Student: The target is a GntR C-terminal domain-containing protein from Actinomycetes.

Target sequence: MSATPVREGLLTLRSEGFVETVPRRGFLVLPFTRQDVRDLFWVQPQLAGELASRAAKRITRHQIDDLRMSLEEHQKAIMRRDGDEIASRGHAFHRKINIAADSPRLAQLLDSVVTNLPNRLYAVVDGHISTTEVDHPLLLDALNRRASNKARALMEAHILDGADHLIAELELRGLWAVSRAEVI

Starting binder sequence: MRKLSKKQKLLGALMVYSEIVIFLLGDKPTKTSITLLKAYDEASAILKADGFDPKEVMKYVQNN

Co-folded model of the target and the binder:
């Protein structure tokens, strides 16, 4: 199929995680429903909270220093108002905590849940400025103090608040989508 | 509205998802938002040429 605006749009939506290509068949539109979002944000905070709890017990001084630097880079991105960088720096902060938990199977399970979320939706959740500006310093403090139960609770609430923000924005604009996949 | 073909349902889905992604990208134009806006406009024109109201097709796809 020649490069038309529609074809370019479908390829772009594929890179965003809303569309797949099917060999010899064309495009398959992936579902995006309220239930999908609820299911992803039901399991995600539980896994991330447990990883944060374990990270509080195992995190090293070097890893604390890395998190502090990551937080500084995130704040610089906020000052530049660079939405993609804000989301990327937020995600990097979470990833560093998950690594510090030294729990590769649990981190792999969380990663598998996260990869089912279309890339752009994940970037919005991670880039929610008012939540991350408050919560990330609190998480760092809990990790530095080895407060495992507090780190768990903060991470769970942080992820649920990001999800609530995304859901509220989509509901306000009526932007809920296709429950059915199609192939061209 | 008369029965939609697979192509027409795909065009409607493209329009819905393009609108979602454009919204999520925010106010600043990006290569992605420009590409998706062009795709949205072409899909709308094709649906109109096929005799459909693009907004009704989008609504159908969102609800079915």
């Amino acid at each position: 199929m020649s490069a038309t605006p529609v074809r370019e749009g479908l390829l772009t939506l594929r890179s965003e995680g809303f569309v797949e290509t099917v060999p010899r068949r064309g495009f398959l539109v992936l579902p995006f429903t309220r239930q999908d979002v609820r299911d992803l944000f039901w399991v995600q905070p539980q896994l991330a909270g447990e990883l944060a709890s374990r990270a509080a017990k195992r995190i090293t001084r070097h890893q604390i220093d890395d998190l502090r630097m990551s937080l500084e880079e995130h704040q610089k991105a906020i000052m530049r108002r660079d939405g993609d960088e804000i989301a990327s720096r937020g995600h990097a902060f979470h990833r560093k905590i998950n690594i510090a938990a030294d729990s590769p199977r649990l981190a792999q399970l969380l990663d598998s849940v996260v990869t089912n979320l279309p890339n752009r939706l994940y970037a919005v959740v991670d880039g929610h400025i008012s939540t991350t500006e408050v919560d990330h310093p609190l998480l760092l403090d809990a990790l530095n103090r080895r407060a495992s139960n507090k780190a768990r609770a903060l991470m769970e609430a942080h992820i649920l608040d990001g999800a609530d923000h995304l859901i509220a924005e989509l509901e306000l604009r009526g932007l809920w989508a296709v429950s059915r996949a199609e192939v061209i | 509205m008369r029965k939609l073909s697979k192509k027409q349902k795909l065009l409607g889905a493209l329009m819905v998802y393009s609108e979602i992604v454009i919204f999520l990208l925010g106010d600043k134009p990006t290569k992605t938002s420009i590409t998706l806006l062009k795709a949205y406009d072409e899909a709308s024109a094709i649906l109109k040429a096929d005799g459909f109201d693009p907004k009704e097709v989008m609504k159908y796809v969102q609800n079915n």

Tutor: All structures and binding outcomes discussed here are computed rather than measured.

Student: The first mutant combines A13S and Y17V in the binder's first helix. What happens?

Tutor: Binder Ala13 touches target Val29. Binder Tyr17 lies against target Leu13, Phe18, Val29, Phe32, Ala177 and Val178, and hydrogen-bonds to the backbone of Leu30 and Phe32. Predicted binding is stronger, so this mutant becomes the reference, the design to beat. Ser13 still touches Val29, while Val17 keeps Leu13, Phe18, Val29 and Val178 but loses the hydrogen bonds. A compact side chain may fit this nonpolar patch more easily, though neither mutation can be credited alone.

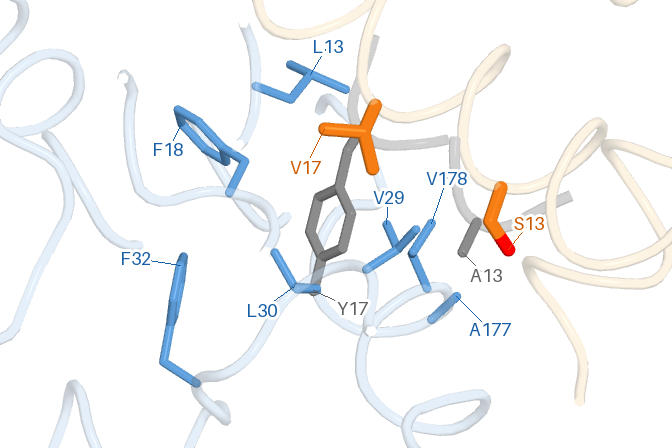
Y17V and A13S near target Leu13, Phe18 and Val29, with old side chains gray, new ones orange and target residues blue. These views use one predicted model apiece and draw its polar contacts as dashes; the description keeps to bonds found in a majority of the models.

Student: What about A39M, in the second helix?

Tutor: Binder Ala39 only grazes target Pro5, Val6 and Gly9. Predicted binding is about the same, and the reference stands. Methionine rests against those residues and Leu13, but binder Leu10, Leu14 and Val17 lose contacts, perhaps cancelling the gain.

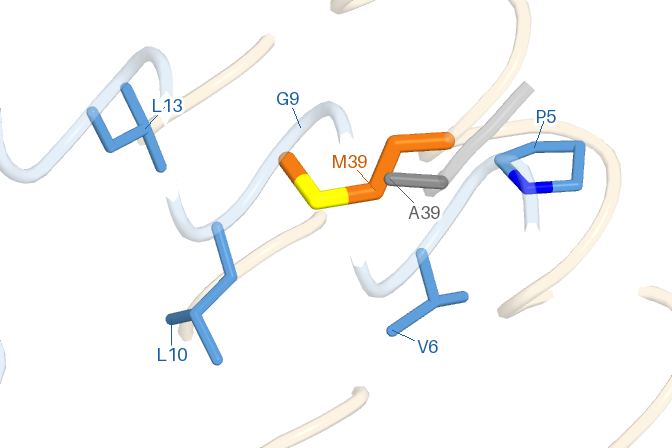
A39M with target Pro5, Val6, Gly9 and Leu13.

Student: And L24F, in the first helix?

Tutor: Binder Leu24 sits against target Arg120 and Val124. The mutation is predicted to be harmless, without benefit, and is not kept. The ring trades Arg120 for Leu170, apparently an even exchange.

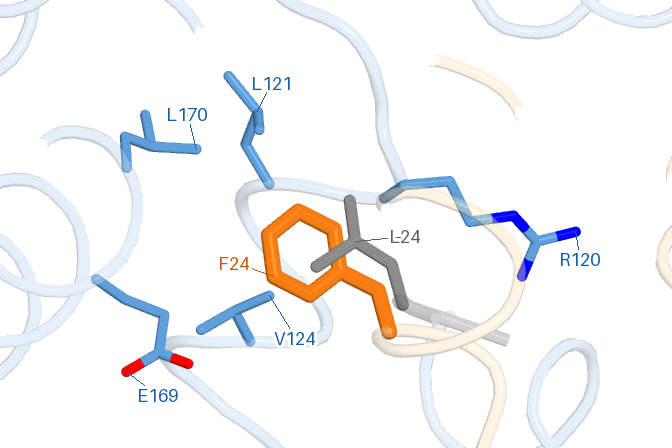
L24F with target Arg120, Val124 and Leu170.

Student: Suppose L24F comes with L11V?

Tutor: Binder Leu11 covers target Val6, and Leu24 again starts at Arg120 and Val124. The pair is predicted to be tolerated, leaving the reference as it is. The shorter Val11 hardly reaches Val6, while Phe24 keeps both neighbors and adds Glu169 and Leu170. Both positions seem to allow some variation among nonpolar side chains.

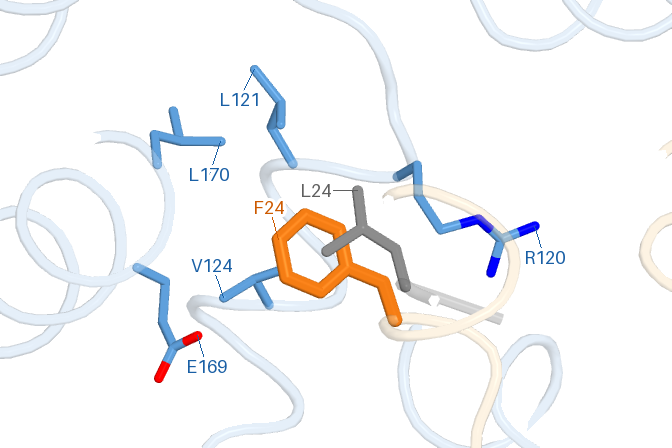
L24F with target Arg120, Val124, Glu169 and Leu170.

Student: What does T35I do in the second helix?

Tutor: Binder Thr35 leans on target Glu8. The mutant is expected to bind about as well, and is not kept. Isoleucine touches the same glutamate, which suggests the threonine hydroxyl matters little.

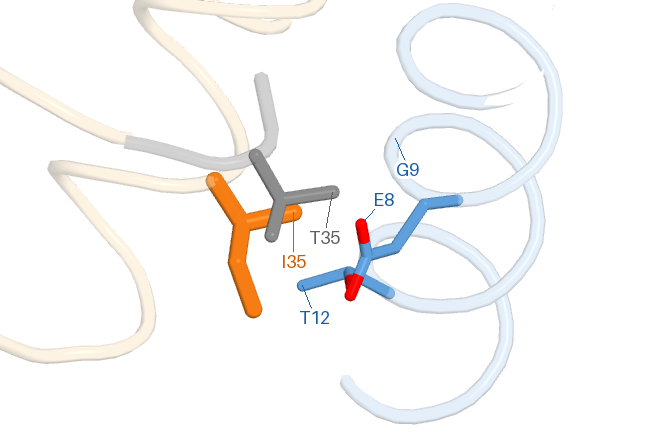
T35I with target Glu8, Gly9 and Thr12.

Student: How do G12A and V21I fare in the first helix?

Tutor: Binder Gly12 has no lasting target contact, and Val21 touches target Leu13 and Phe18. Predicted binding hardly changes, so neither is adopted. Ala12 stays out of contact and Ile21 retains only Phe18, so the added bulk finds no new partner.

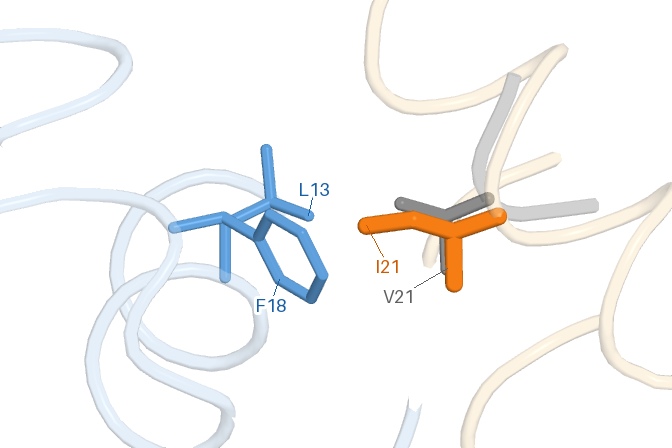
V21I with target Leu13 and Phe18.

Student: And N64D, at the binder's tail?

Tutor: In the reference, Asn64 has no steady hold on the target. The change is predicted to be harmless but is not retained. Aspartate also lacks a partner, which probably explains why its charge makes little difference.

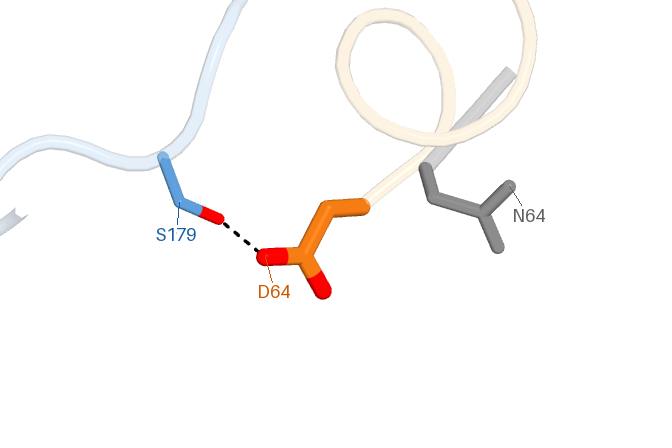
N64D with target Ser179.

Student: What follows from I20W, in the first helix?

Tutor: Binder Ile20 touches target Arg173 and Leu175. This mutation is predicted to improve binding, and the mutant becomes the reference. Tryptophan keeps those neighbors, reaches Phe18, Leu121, Glu169 and Leu170, and hydrogen-bonds to Glu169. Its broad ring probably fills a largely hydrophobic pocket that isoleucine leaves partly empty, while its ring NH offers a donor at the polar edge.

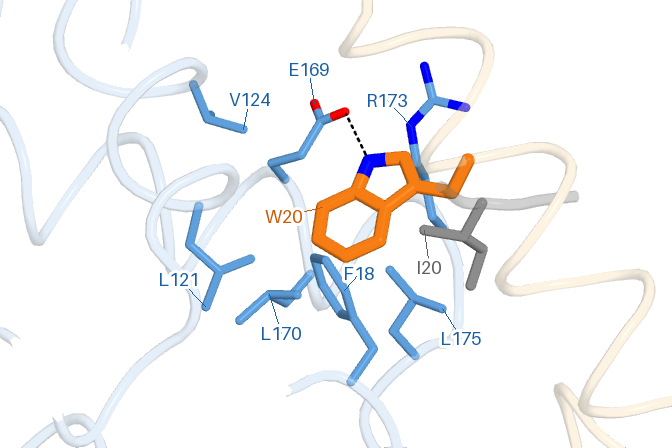
I20W with target Phe18, Leu121, Glu169, Leu170, Arg173 and Leu175.

Student: Back at the tail, what about N64A?

Tutor: Binder Asn64 now just brushes target Ala177. Predicted binding stays level, and the reference stays too. Alanine makes the same faint contact, so this side chain seems to contribute little.

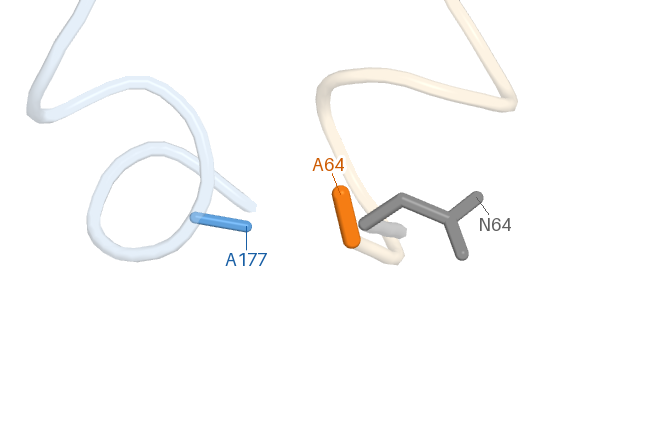
N64A with target Ala177.

Student: What happens with L24I and L36Q together?

Tutor: Binder Leu24 touches target Arg120 and Val124, while Leu36, in the second helix, covers target Gly9, Thr12 and Leu13. This mutant is expected to be a weaker binder and is dropped. Ile24 keeps its neighbors. Gln36 loses Thr12 but hydrogen-bonds to the Gly9 backbone. Placing a polar amide against Leu13 may cost more than that bond returns, although L24I could share the blame.

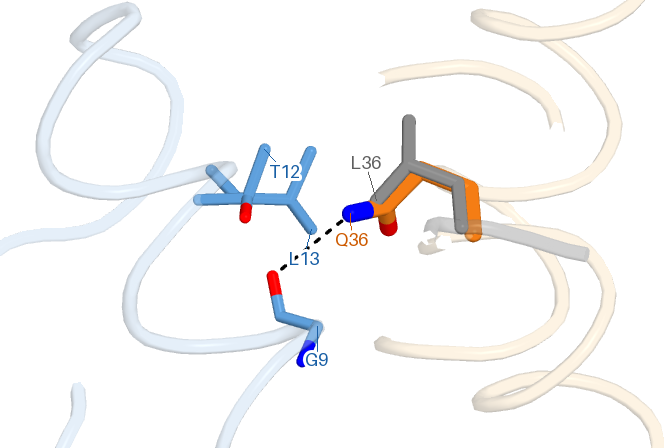
L36Q with target Gly9, Thr12 and Leu13.

Student: And W20I with D27P?

Tutor: Binder Trp20 occupies the pocket around target Phe18, Leu121 and Leu170, and Asp27, in a loop, has no steady target contact. The pair is predicted to be damaging and is discarded. Ile20 reaches only Arg173 and Leu175 and loses the Glu169 hydrogen bond, while Pro27 stays clear of the target. Emptying the pocket is the likely cause, since this reverses the earlier gain.

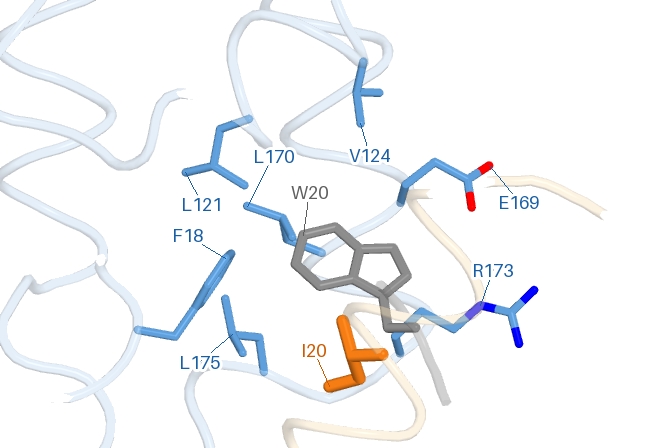
W20I with target Phe18, Leu121, Glu169, Leu170, Arg173 and Leu175.

Student: How about L10I and V16Y, in the first helix?

Tutor: Binder Leu10 touches the target's Leu10 and Phe27, and binder Val16 touches target Val178. Together the mutations are predicted to impair binding, so the reference holds. Ile10 shifts to Ile184, and Tyr16 moves to Arg173 and Leu175, hydrogen-bonding to the Arg173 backbone. Binder Val17 and Val61 also lose contacts. Branching at position 10 or bulk at 16 may unsettle the helix's fit, but their effects cannot be separated.

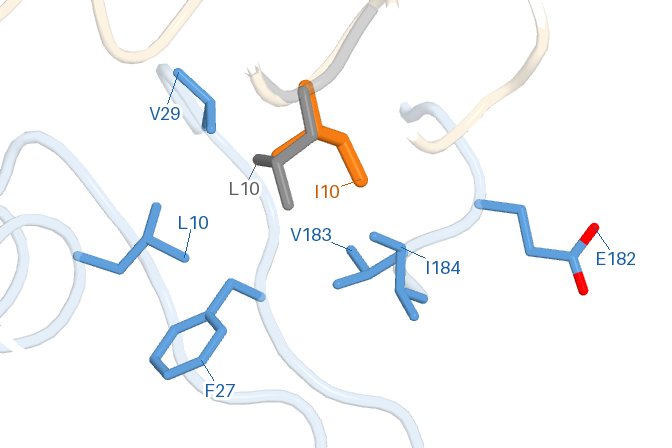
L10I with target Leu10, Phe27 and Ile184.

Student: What of I46M, in the second helix?

Tutor: Binder Ile46 is at the fringe of target Val6. The swap is predicted to be tolerated, with no gain, and is left behind. Methionine comes no closer to real packing, so the position appears peripheral.

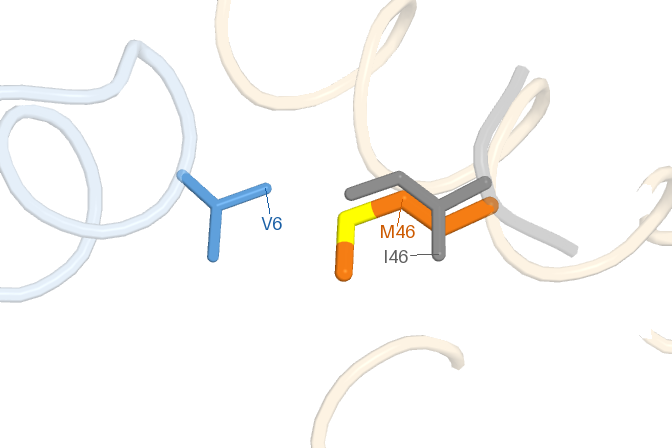
I46M with target Val6.

Student: What does A39M do in the present reference, which carries Trp20?

Tutor: Binder Ala39 still only skims target Pro5, Val6 and Gly9. Here the mutation is predicted to be advantageous, and it joins the reference. Met39 nestles against Val6, Gly9 and Leu13, plausibly filling the space left beside a glycine, which has no side chain. Its contacts resemble those in the earlier A39M mutant, so they do not explain the different outcome. The benefit may depend on the rest of the binder.

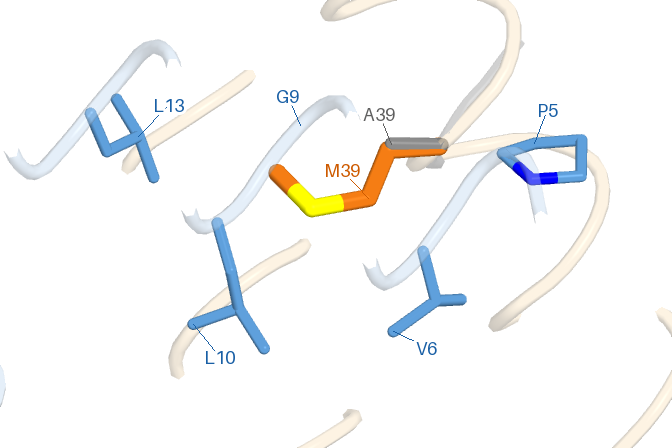
A39M with target Val6, Gly9 and Leu13.

Student: And N63Q, in the third helix?

Tutor: Binder Asn63 lightly brushes target Ala177. Predicted binding is essentially unchanged, and the mutation is not kept. The longer amide also only skims Ala177, apparently finding nothing more to hold.

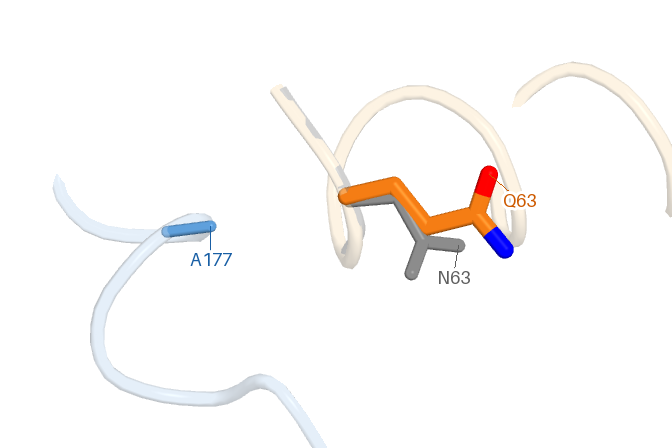
N63Q with target Ala177.

Student: What about D27P with Y60W?

Tutor: Binder Asp27 now rests on target Arg81, with a hydrogen bond between their backbones. Binder Tyr60, in the third helix, has no lasting target contact. The pair is predicted to be harmless, and the reference remains. Proline, which lacks a backbone NH, loses the bond and most of the contact, while Trp60 just grazes Arg180. The link to Arg81 therefore seems dispensable.

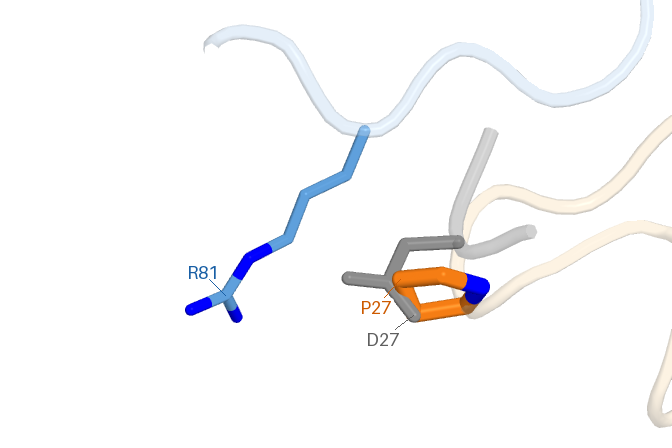
D27P with target Arg81.

Student: And L25K with V61M?

Tutor: Binder Leu25, at the end of the first helix, lies against target Arg120 and shares a backbone hydrogen bond with Gly83. Binder Val61, in the third helix, skims target Ala177, Val178 and Arg180. Predicted binding is far weaker, and the mutant is set aside. Lys25 forms a salt bridge with Asp84, but loses the Gly83 bond and puts a positive charge beside Arg120. Met61 remains marginal. Repulsion and the lost bond are plausible causes, though L25K is not tested alone.

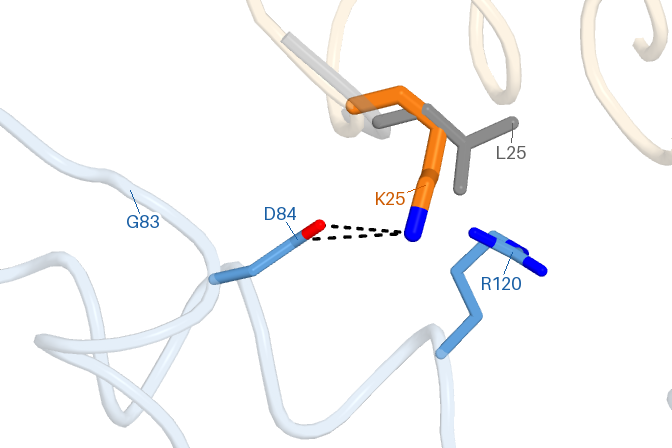
L25K with target Gly83, Asp84 and Arg120.

Student: Which design comes out best overall?

Tutor: The one carrying A13S, Y17V, I20W and A39M. It is expected to be a far stronger binder than the start, and its modelled interface is confident.

Final sequence: MRKLSKKQKLLGSLMVVSEWVIFLLGDKPTKTSITLLKMYDEASAILKADGFDPKEVMKYVQNN

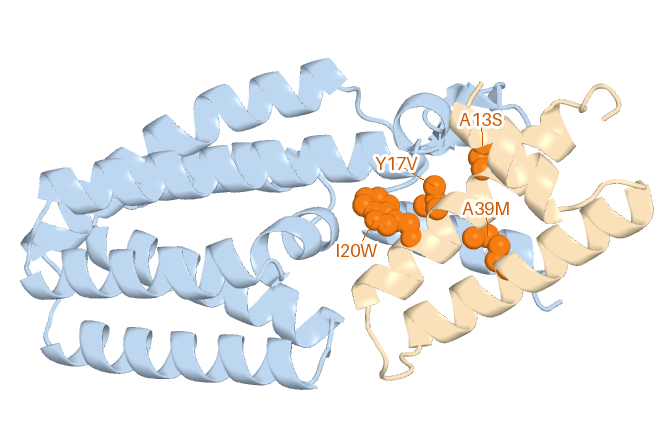
The final complex, with the target pale blue, the binder pale orange and side chains that differ from the start as orange spheres.

Student: So what does this target want from a binder?

Tutor: The predictions favor mostly nonpolar packing from the first two helices. The clearest preference is for tryptophan at binder position 20, among target Phe18, Leu121, Leu170, Arg173 and Leu175. Nearby, they favor a compact Val17 against target Leu13 and Phe18, judged only together with Ser13. Binder Leu36 and Met39 cover the target helix bearing Gly9 and Leu13, with methionine helping only in the design that has Trp20. Binder Glu42 hydrogen-bonds to the target's Val6 backbone, though no mutant tests it. Position 24 accepts leucine or phenylalanine, and the uncharged Leu25 suits target Arg120. Changes at binder positions 35, 46, 63 and 64 matter little.

On the evidence of paired mutations, the predictions argue against shrinking Trp20, placing a positive charge at 25, making 36 polar, or combining Ile10 with Tyr16. A new hydrogen bond or salt bridge does not ensure stronger predicted binding when the surrounding fit suffers.